# Nanobody variants against HCH_00487

The target is UPF0325 protein HCH_00487 from Hahella chejuensis: MTDHLKHIGVADPQRIEKYTLRTEAENDILKIYYKKEKGDLFHRSLKVKFPRLQKQLLVDSGGAKRYENTSEIAPNLLHVLDELDKITSKETEQVDVKEKILKDLRHLERVVNNKIKEIERDLDKLSSR

The starting nanobody, numbered sequentially along its chain: EVKLVESGGGLVQPGGSLRLSCAASGGTIEFYDMGWYRQTPGKQRDLVADISELGDTNYGDSVKGRFTISRDNTKNTVYLQMNSLKPEDTAVYYCAREKDGVYEYPSPDNYYWGQGTQVTVSS

Co-folded model of the target and the binder:
């Protein structure tokens, strides 16, 4: 079952070896590595950018209306990740979409924090003049 | 934009060692695959070693066991430790960082390249 992978441009899902996922600004960057072939001068990989959905959630804290900004993973990325996990021969654990989203959010939280540090360094370069 | 500056090349006797460095500026290496390539005049560029953003390494057959690629993301630098050098290792060594984009079939245009550093192993 590889329909979402083919939609994003993966011509041959059976060639996939592994993938990485990171967040850069308000985008999730998926990088898919293909199995090596002899004589390859360069790594064969596919990089796909998934813009995050920006939402404000109403948060009821004591009866006052409050809004908190949230950054949601694109729904098609979630489907792509499910297909990738199955292809990479991970043991079939029952993972519902909610549990997978929570695991990905915790991972992405770490990645976002690292990215914030990178942006702060870049901003420091600009403000040094 | 991204600039790669190689250093550490030079003249060395057979059996000697050199350590090449590739310092990046104008962009980070942290989330990118990096590599070392070499070229002799009139020939195609050959893969020497590459290292993924995860730290996975791959080596050309002729250098496996003698060369070691490494990366230090905090210094924005990639290294190539070259041991047991042979006259056949004489070449210009280039550092490369992948560009952002979609690369199912990558080409040299999908990478930033350094200016190269000459390594000469005299017999």
């Amino acid at each position: 079952m590889t329909d979402h992978l083919k939609h994003i441009g993966v011509a041959d899902p059976q060639r996939i070896e592994k993938y990485t996922l990171r967040t850069e600004a308000e985008n999730d960057i998926l990088k898919i590595y293909y199995k090596k072939e002899k004589g390859d001068l360069f790594h064969r990989s596919l990089k796909v950018k998934f813009p995050r959905l920006q939402k404000q959630l109403l948060v009821d804290s004591g009866g006052a209306k409050r809004y908190e900004n949230t950054s949601e993973i694109a729904p098609n990325l979630l489907h792509v990740l499910d297909e990738l996990d199955k292809i990479t021969s991970k043991e079939t654990e029952q993972v519902d979409v909610k549990e997978k989203i929570l695991k990905d959010l915790r991972h992405l939280e770490r990645v976002v924090n690292n990215k914030i540090k990178e942006i702060e360094r870049d901003l420091d370069k600009l403000s040094s003049r | 934009e991204v600039k790669l500056v190689e250093s550490g090349g030079g003249l060395v006797q057979p059996g000697g060692s050199l350590r090449l460095s590739c310092a990046a500026s104008g962009g980070t290496i942290e989330f990118y695959d990096m590599g070392w390539y070499r070229q002799t005049p009139g020939k195609q560029r050959d893969l020497v070693a590459d290292i993924s953003e995860l730290g996975d390494t791959n080596y050309g057959d002729s250098v496996k066991g003698r060369f070691t690629i490494s990366r230090d993301n905090t210094k924005n630098t990639v290294y190539l430790q070259m041991n047991s050098l042979k006259p056949e290792d004489t070449a210009v060594y280039y550092c490369a960082r992948e560009k952002d984009g979609v690369y199912e079939y990558p080409s040299p245009d999908n990478y930033y390249w350094g200016q190269g550093t000459q390594v000469t192993v005299s017999s």

Nothing here has been measured in a lab; the structures and the effect of every change are computed predictions.

## CDR3 and the acidic residues of CDR2

Relative to the starting design, our first template, Y105I is predicted to bind worse. This CDR3 tyrosine lies against target R44 and hydrogen-bonds to it. Isoleucine has neither the ring nor the hydroxyl, which may matter in this form of the loop, but the variant cannot be placed reliably on the target. Y105 stays.

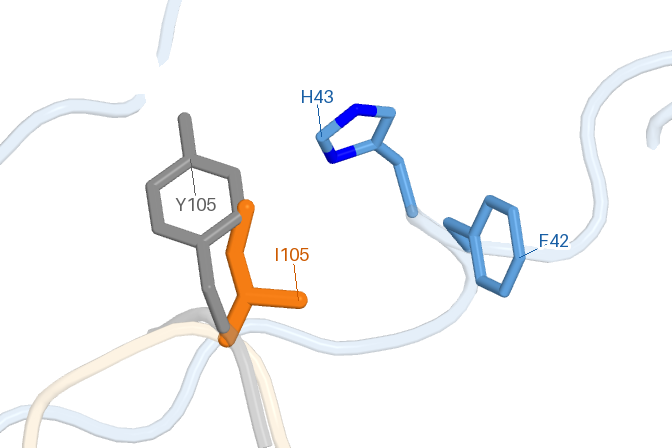
Y105I near target F42 and H43, with the old binder laid onto the new pose, the old side chain gray, the new one orange and target residues blue. In every panel, a dashed line is a polar contact in that particular model; the description keeps to bonds found in a majority of the models.

For D56S+E98N+P108V, the predicted effect on binding is unfavorable. In the template, D56 of CDR2 pairs with target K18, while in CDR3, E98 bridges target K31 and K47 and P108 rests on target F42. No convincing pose emerges, and the variant is dropped. Removing acids that face lysines is a plausible cause, though no change is isolated.

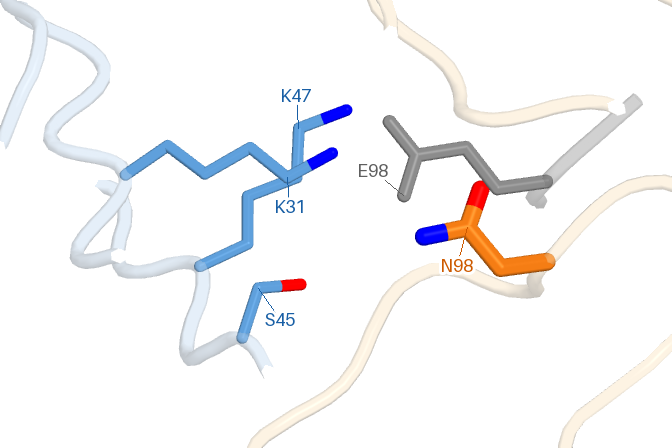
E98N with target K31, S45 and K47.

S52D alters CDR2, and the modelled grip tightens. The serine only grazes target Y33, whereas the aspartate sits against that ring and forms a salt bridge with target K18. Nearby, binder D50 gains a salt bridge to target K36, though binder E98 loses its own to target K47. An extra carboxylate seems to suit this lysine-rich surface, and D52 enters the template.

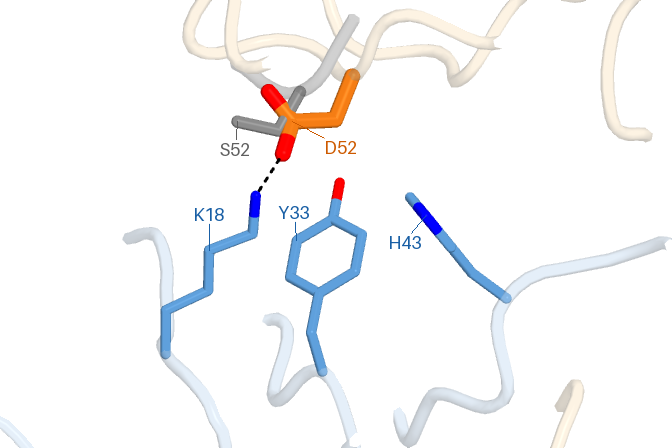
S52D with target K18, Y33 and H43.

The E104Q variant's predicted binding parallels the template's. In CDR3, a main-chain hydrogen bond between E104 and target S45 gives way to a bond from the glutamine to the backbone of target G9. The charge here appears dispensable, but removing it brings no advantage, so E104 is kept.

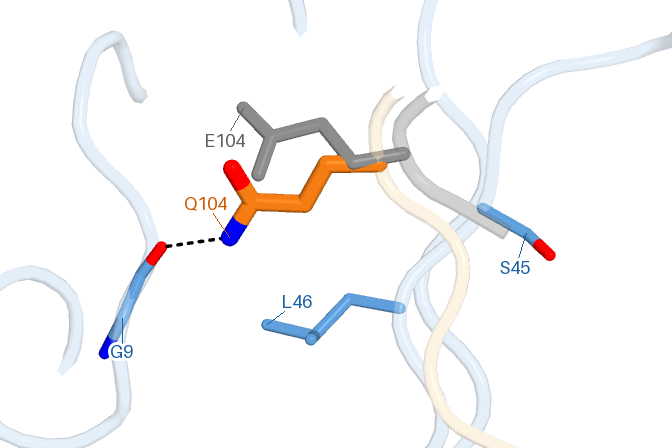
E104Q with target G9, S45 and L46.

Judged against the template, D50Q+D56Q+D100Y has a looser predicted hold. Binder position 50 trades a salt bridge with target K36 and a hydrogen bond to H43 for a bond to the target's L41 backbone. Q56 reaches target K18 with only a hydrogen bond. In CDR3, Y100 lies along target K47 and K49 and bonds to the latter's backbone, replacing D100's salt bridge to K47. The new contacts probably fail to repay the lost charge pairs, and the template stands.

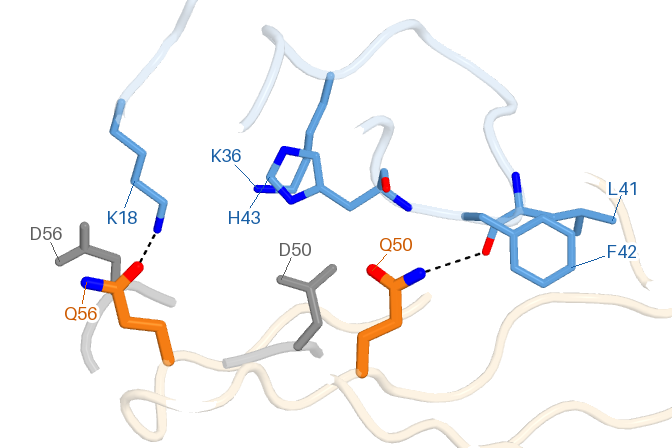
D50Q and D56Q with target K18, K36, L41, F42 and H43.

## CDR3 along the target strand around S45

Y105I+P106S+S107G is expected to bind about as well as the template. Here binder Y105 only brushes target R44, so isoleucine has little to lose. S106 keeps the proline's contact with target R44 but not with F42, and binder position 107 remains marginal. The set is not adopted, but it shows that I105 can be tolerated in different surroundings.

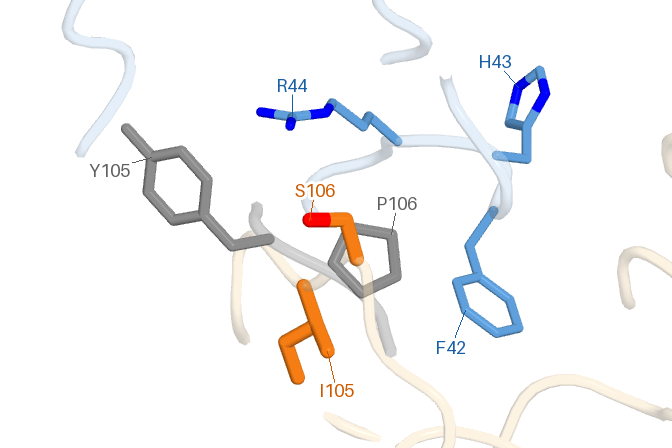
P106S and Y105I with target F42, H43 and R44.

For Y103G, the computed effect on binding is favorable. Both residues make the same main-chain hydrogen bond with target S45, and the one gain is elsewhere, where framework L47 settles against target L41. The contacts do not really explain the result; perhaps glycine lets CDR3 meet the strand with less strain. G103 is carried forward.

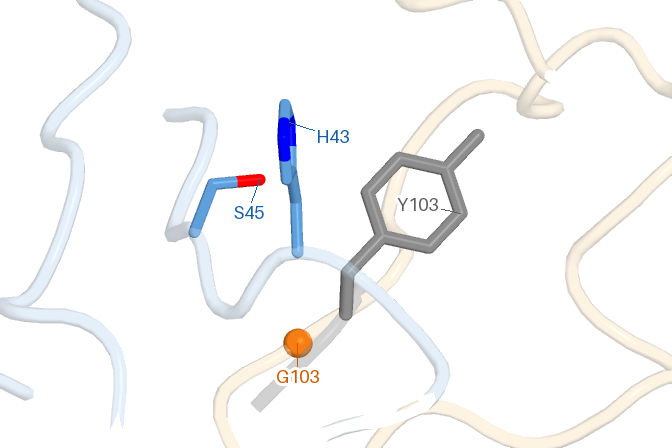
Y103G with target H43 and S45.

Changing the binder by E104Y leaves its predicted grip as it was. Tyrosine leans on target Y34 just as glutamate does. Target K47 exchanges partners, releasing binder D100 and engaging binder E98 and the K99 backbone. This looks like an even trade, and the template is unchanged.

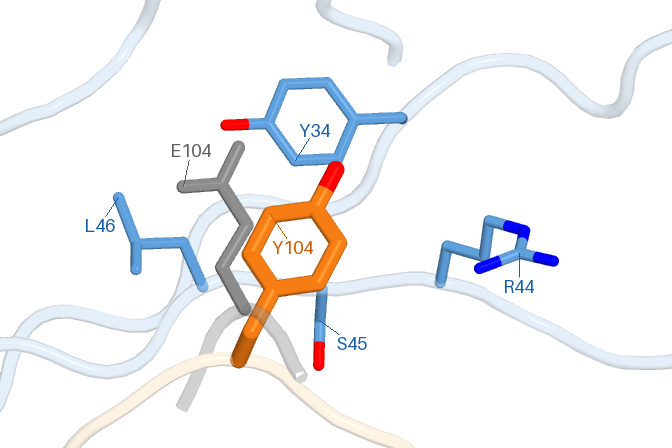
E104Y with target Y34, R44, S45 and L46, the old binder overlaid on the new pose.

## CDR2 at target K18 and T20

In predicted binding, D52Y+E53V+D56Q falls far short of the template. Binder D52 and D56 both pair with target K18, while binder E53 hydrogen-bonds to target T20 and pairs with target K31. The variant has no dependable pose and is discarded. Stripping this acidic cluster is the likely cause, although a bulky tyrosine beside target Y33 could contribute.

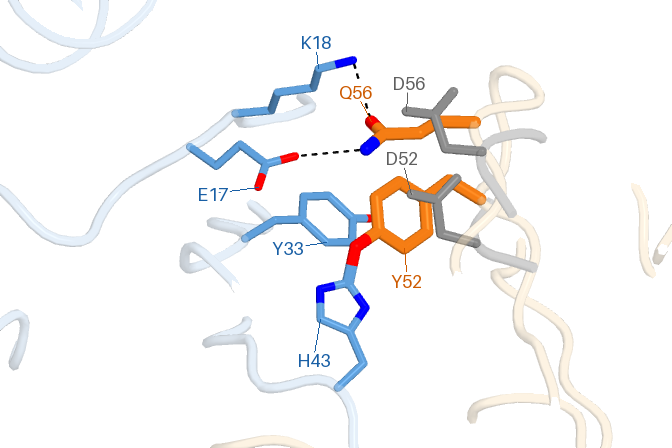
D52Y and D56Q with target E17, K18, Y33 and H43.

## CDR3 from target F42 to K49

Relative to the template, S107G is predicted to bind much the same. Serine and glycine alike only skim target F42, so the side chain probably contributes little. Contacts elsewhere come and go without apparent net effect, and S107 stays.

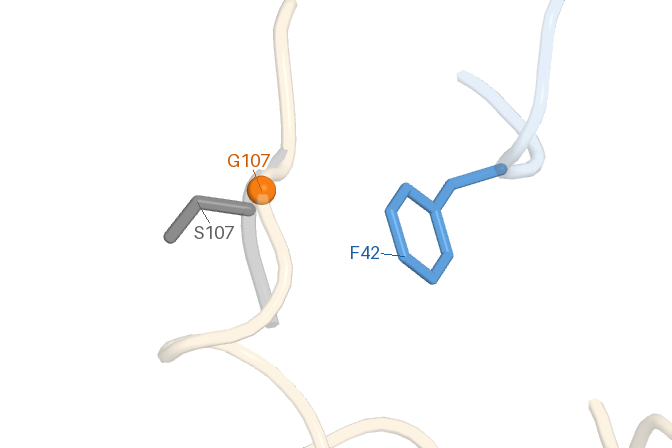
S107G beside target F42.

For V102Y, the prediction is neutral. The valine rests on target S45, whereas the tyrosine stretches across target K47, V48 and K49 as the pose shifts. Binder G103 gains a main-chain bond with target K47, but binder D50 and D100 lose their salt bridges. The gains and losses may cancel, and V102 is retained.

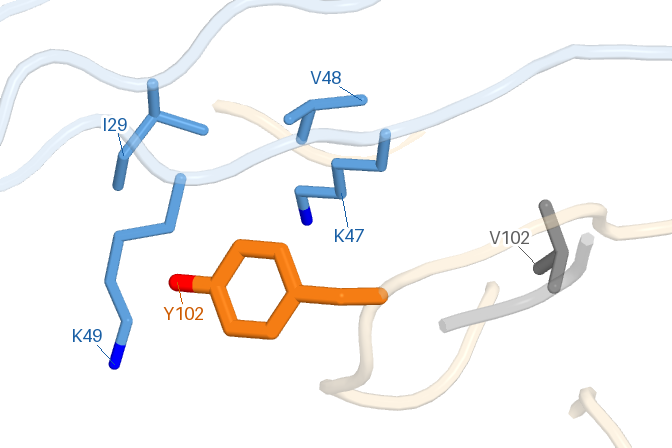
V102Y with target I29, K47, V48 and K49, the old binder overlaid on the new pose.

E104D shortens a CDR3 side chain by one carbon, and the modelled grip loosens. Aspartate keeps the contact with target Y34 and even adds a hydrogen bond to it, while binder E30 gains a salt bridge to target K117. These contacts do not account for the decline. The change is left behind.

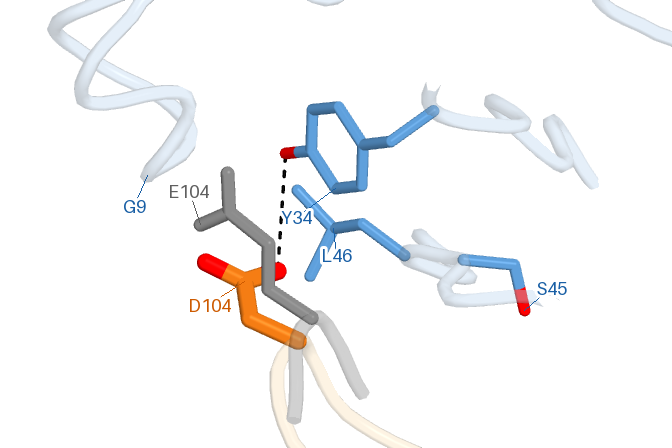
E104D with target G9, Y34, S45 and L46, the old binder overlaid on the new pose.

The E104Y+Y105I+P106S variant outperforms the template in predicted binding. Y104 keeps the contact with target Y34, adds one with target S45 and hydrogen-bonds to target R44. Where Y105 has no lasting contact, I105 pairs its backbone with that of target S45 and lies against target K47. S106 gives up the proline's packing on target F42 and R44. Meanwhile, target K47 leaves binder D100 for E98 and the backbones of K99 and G101.

Removing the proline may free the loop to align with the strand. Yet E104Y alone is neutral, as are the other two alongside S107G on an earlier template, so the credit belongs to the combination. All three enter the template.

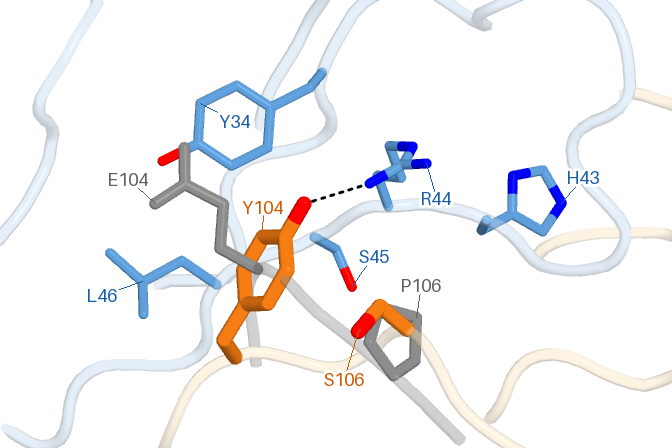
E104Y and P106S with target Y34 and H43 through L46, the old binder overlaid on the new pose.

## CDR2 and the later part of CDR3

Judged against this template, the computed hold of L54W+I105L+S107D is far looser. Binder L54 sits on target T20, I105 lies along the target strand, and S107 is at the edge of target F42. Tryptophan may crowd its site, leucine may favor the strand less than β-branched isoleucine, and aspartate may sit poorly by an aromatic ring. Without a trustworthy pose or separate tests these remain guesses, and none of the changes is kept.

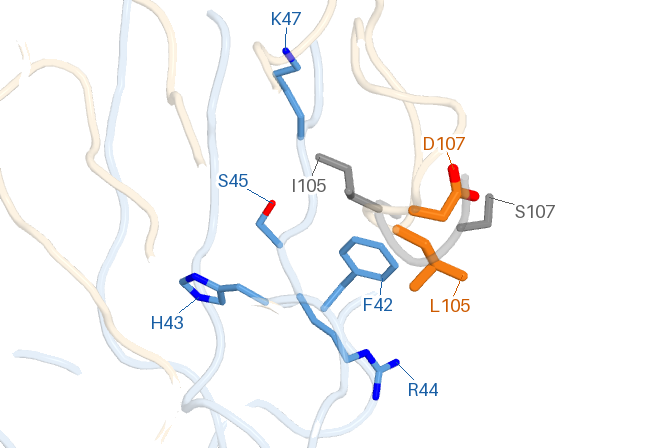
I105L and S107D with target F42 through S45 and K47.

On the remodelled CDR3, S107G is again expected to bind like the template. Neither residue does more than brush target F42. Binder E30, F31 and L54 pick up target K117, N114 and R110, respectively, while binder G101 and V102 let go of target K47. The template stands.

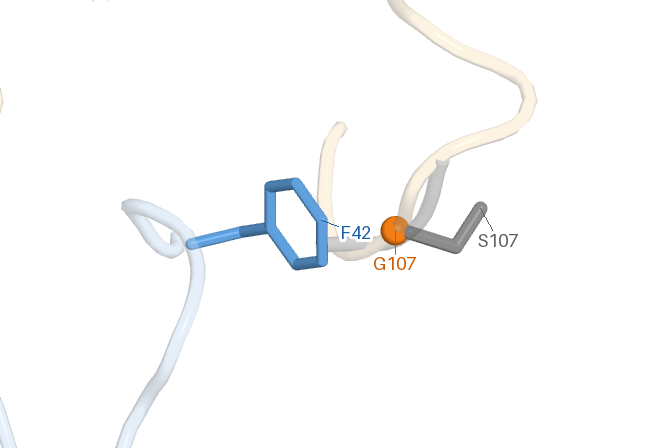
S107G beside target F42, the old binder overlaid on the new pose.

## The whole interface

The best design carries S52D+Y103G+E104Y+Y105I+P106S. It is predicted to bind far better than the start, with moderate confidence in the modelled interface.

Its sequence: EVKLVESGGGLVQPGGSLRLSCAASGGTIEFYDMGWYRQTPGKQRDLVADIDELGDTNYGDSVKGRFTISRDNTKNTVYLQMNSLKPEDTAVYYCAREKDGVGYISSPDNYYWGQGTQVTVSS

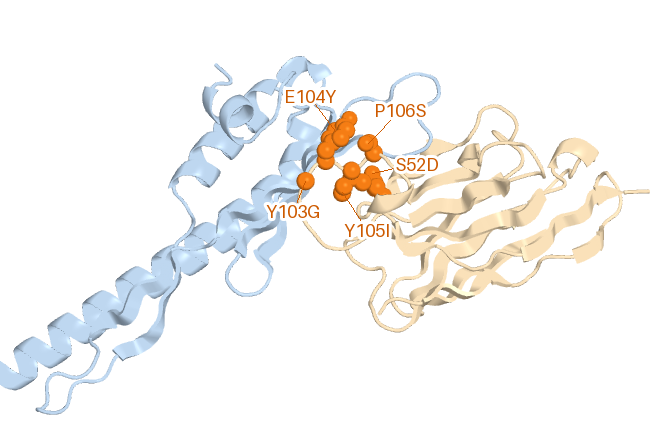
The final complex, with the target pale blue, the binder pale orange and side chains that differ from the start as orange spheres.

The predictions favor a binder that meets this target's lysines with acids: D52 and D56 at target K18, D33 and E53 at target K31, and E98 between target K31 and K47. Only D52 is supported by a single change, but every variant that removes several acids fares worse. The target's L41 and F42 call for hydrophobic and aromatic partners, supplied by binder Y37, L47, P108, Y111 and W113, although that rests on modelled contacts rather than individual tests.

Along target S45 to K47, the predictions favor a CDR3 that pairs backbone to backbone, with glycine at 103 and tyrosine, isoleucine and serine together at 104 to 106. Enlarging binder position 102 to tyrosine or trimming 107 to glycine offers no predicted gain. The predictions argue against thinning the CDR2 acids, placing aspartate at 104, introducing I105 alone into the starting loop, and combining W54, L105 and D107.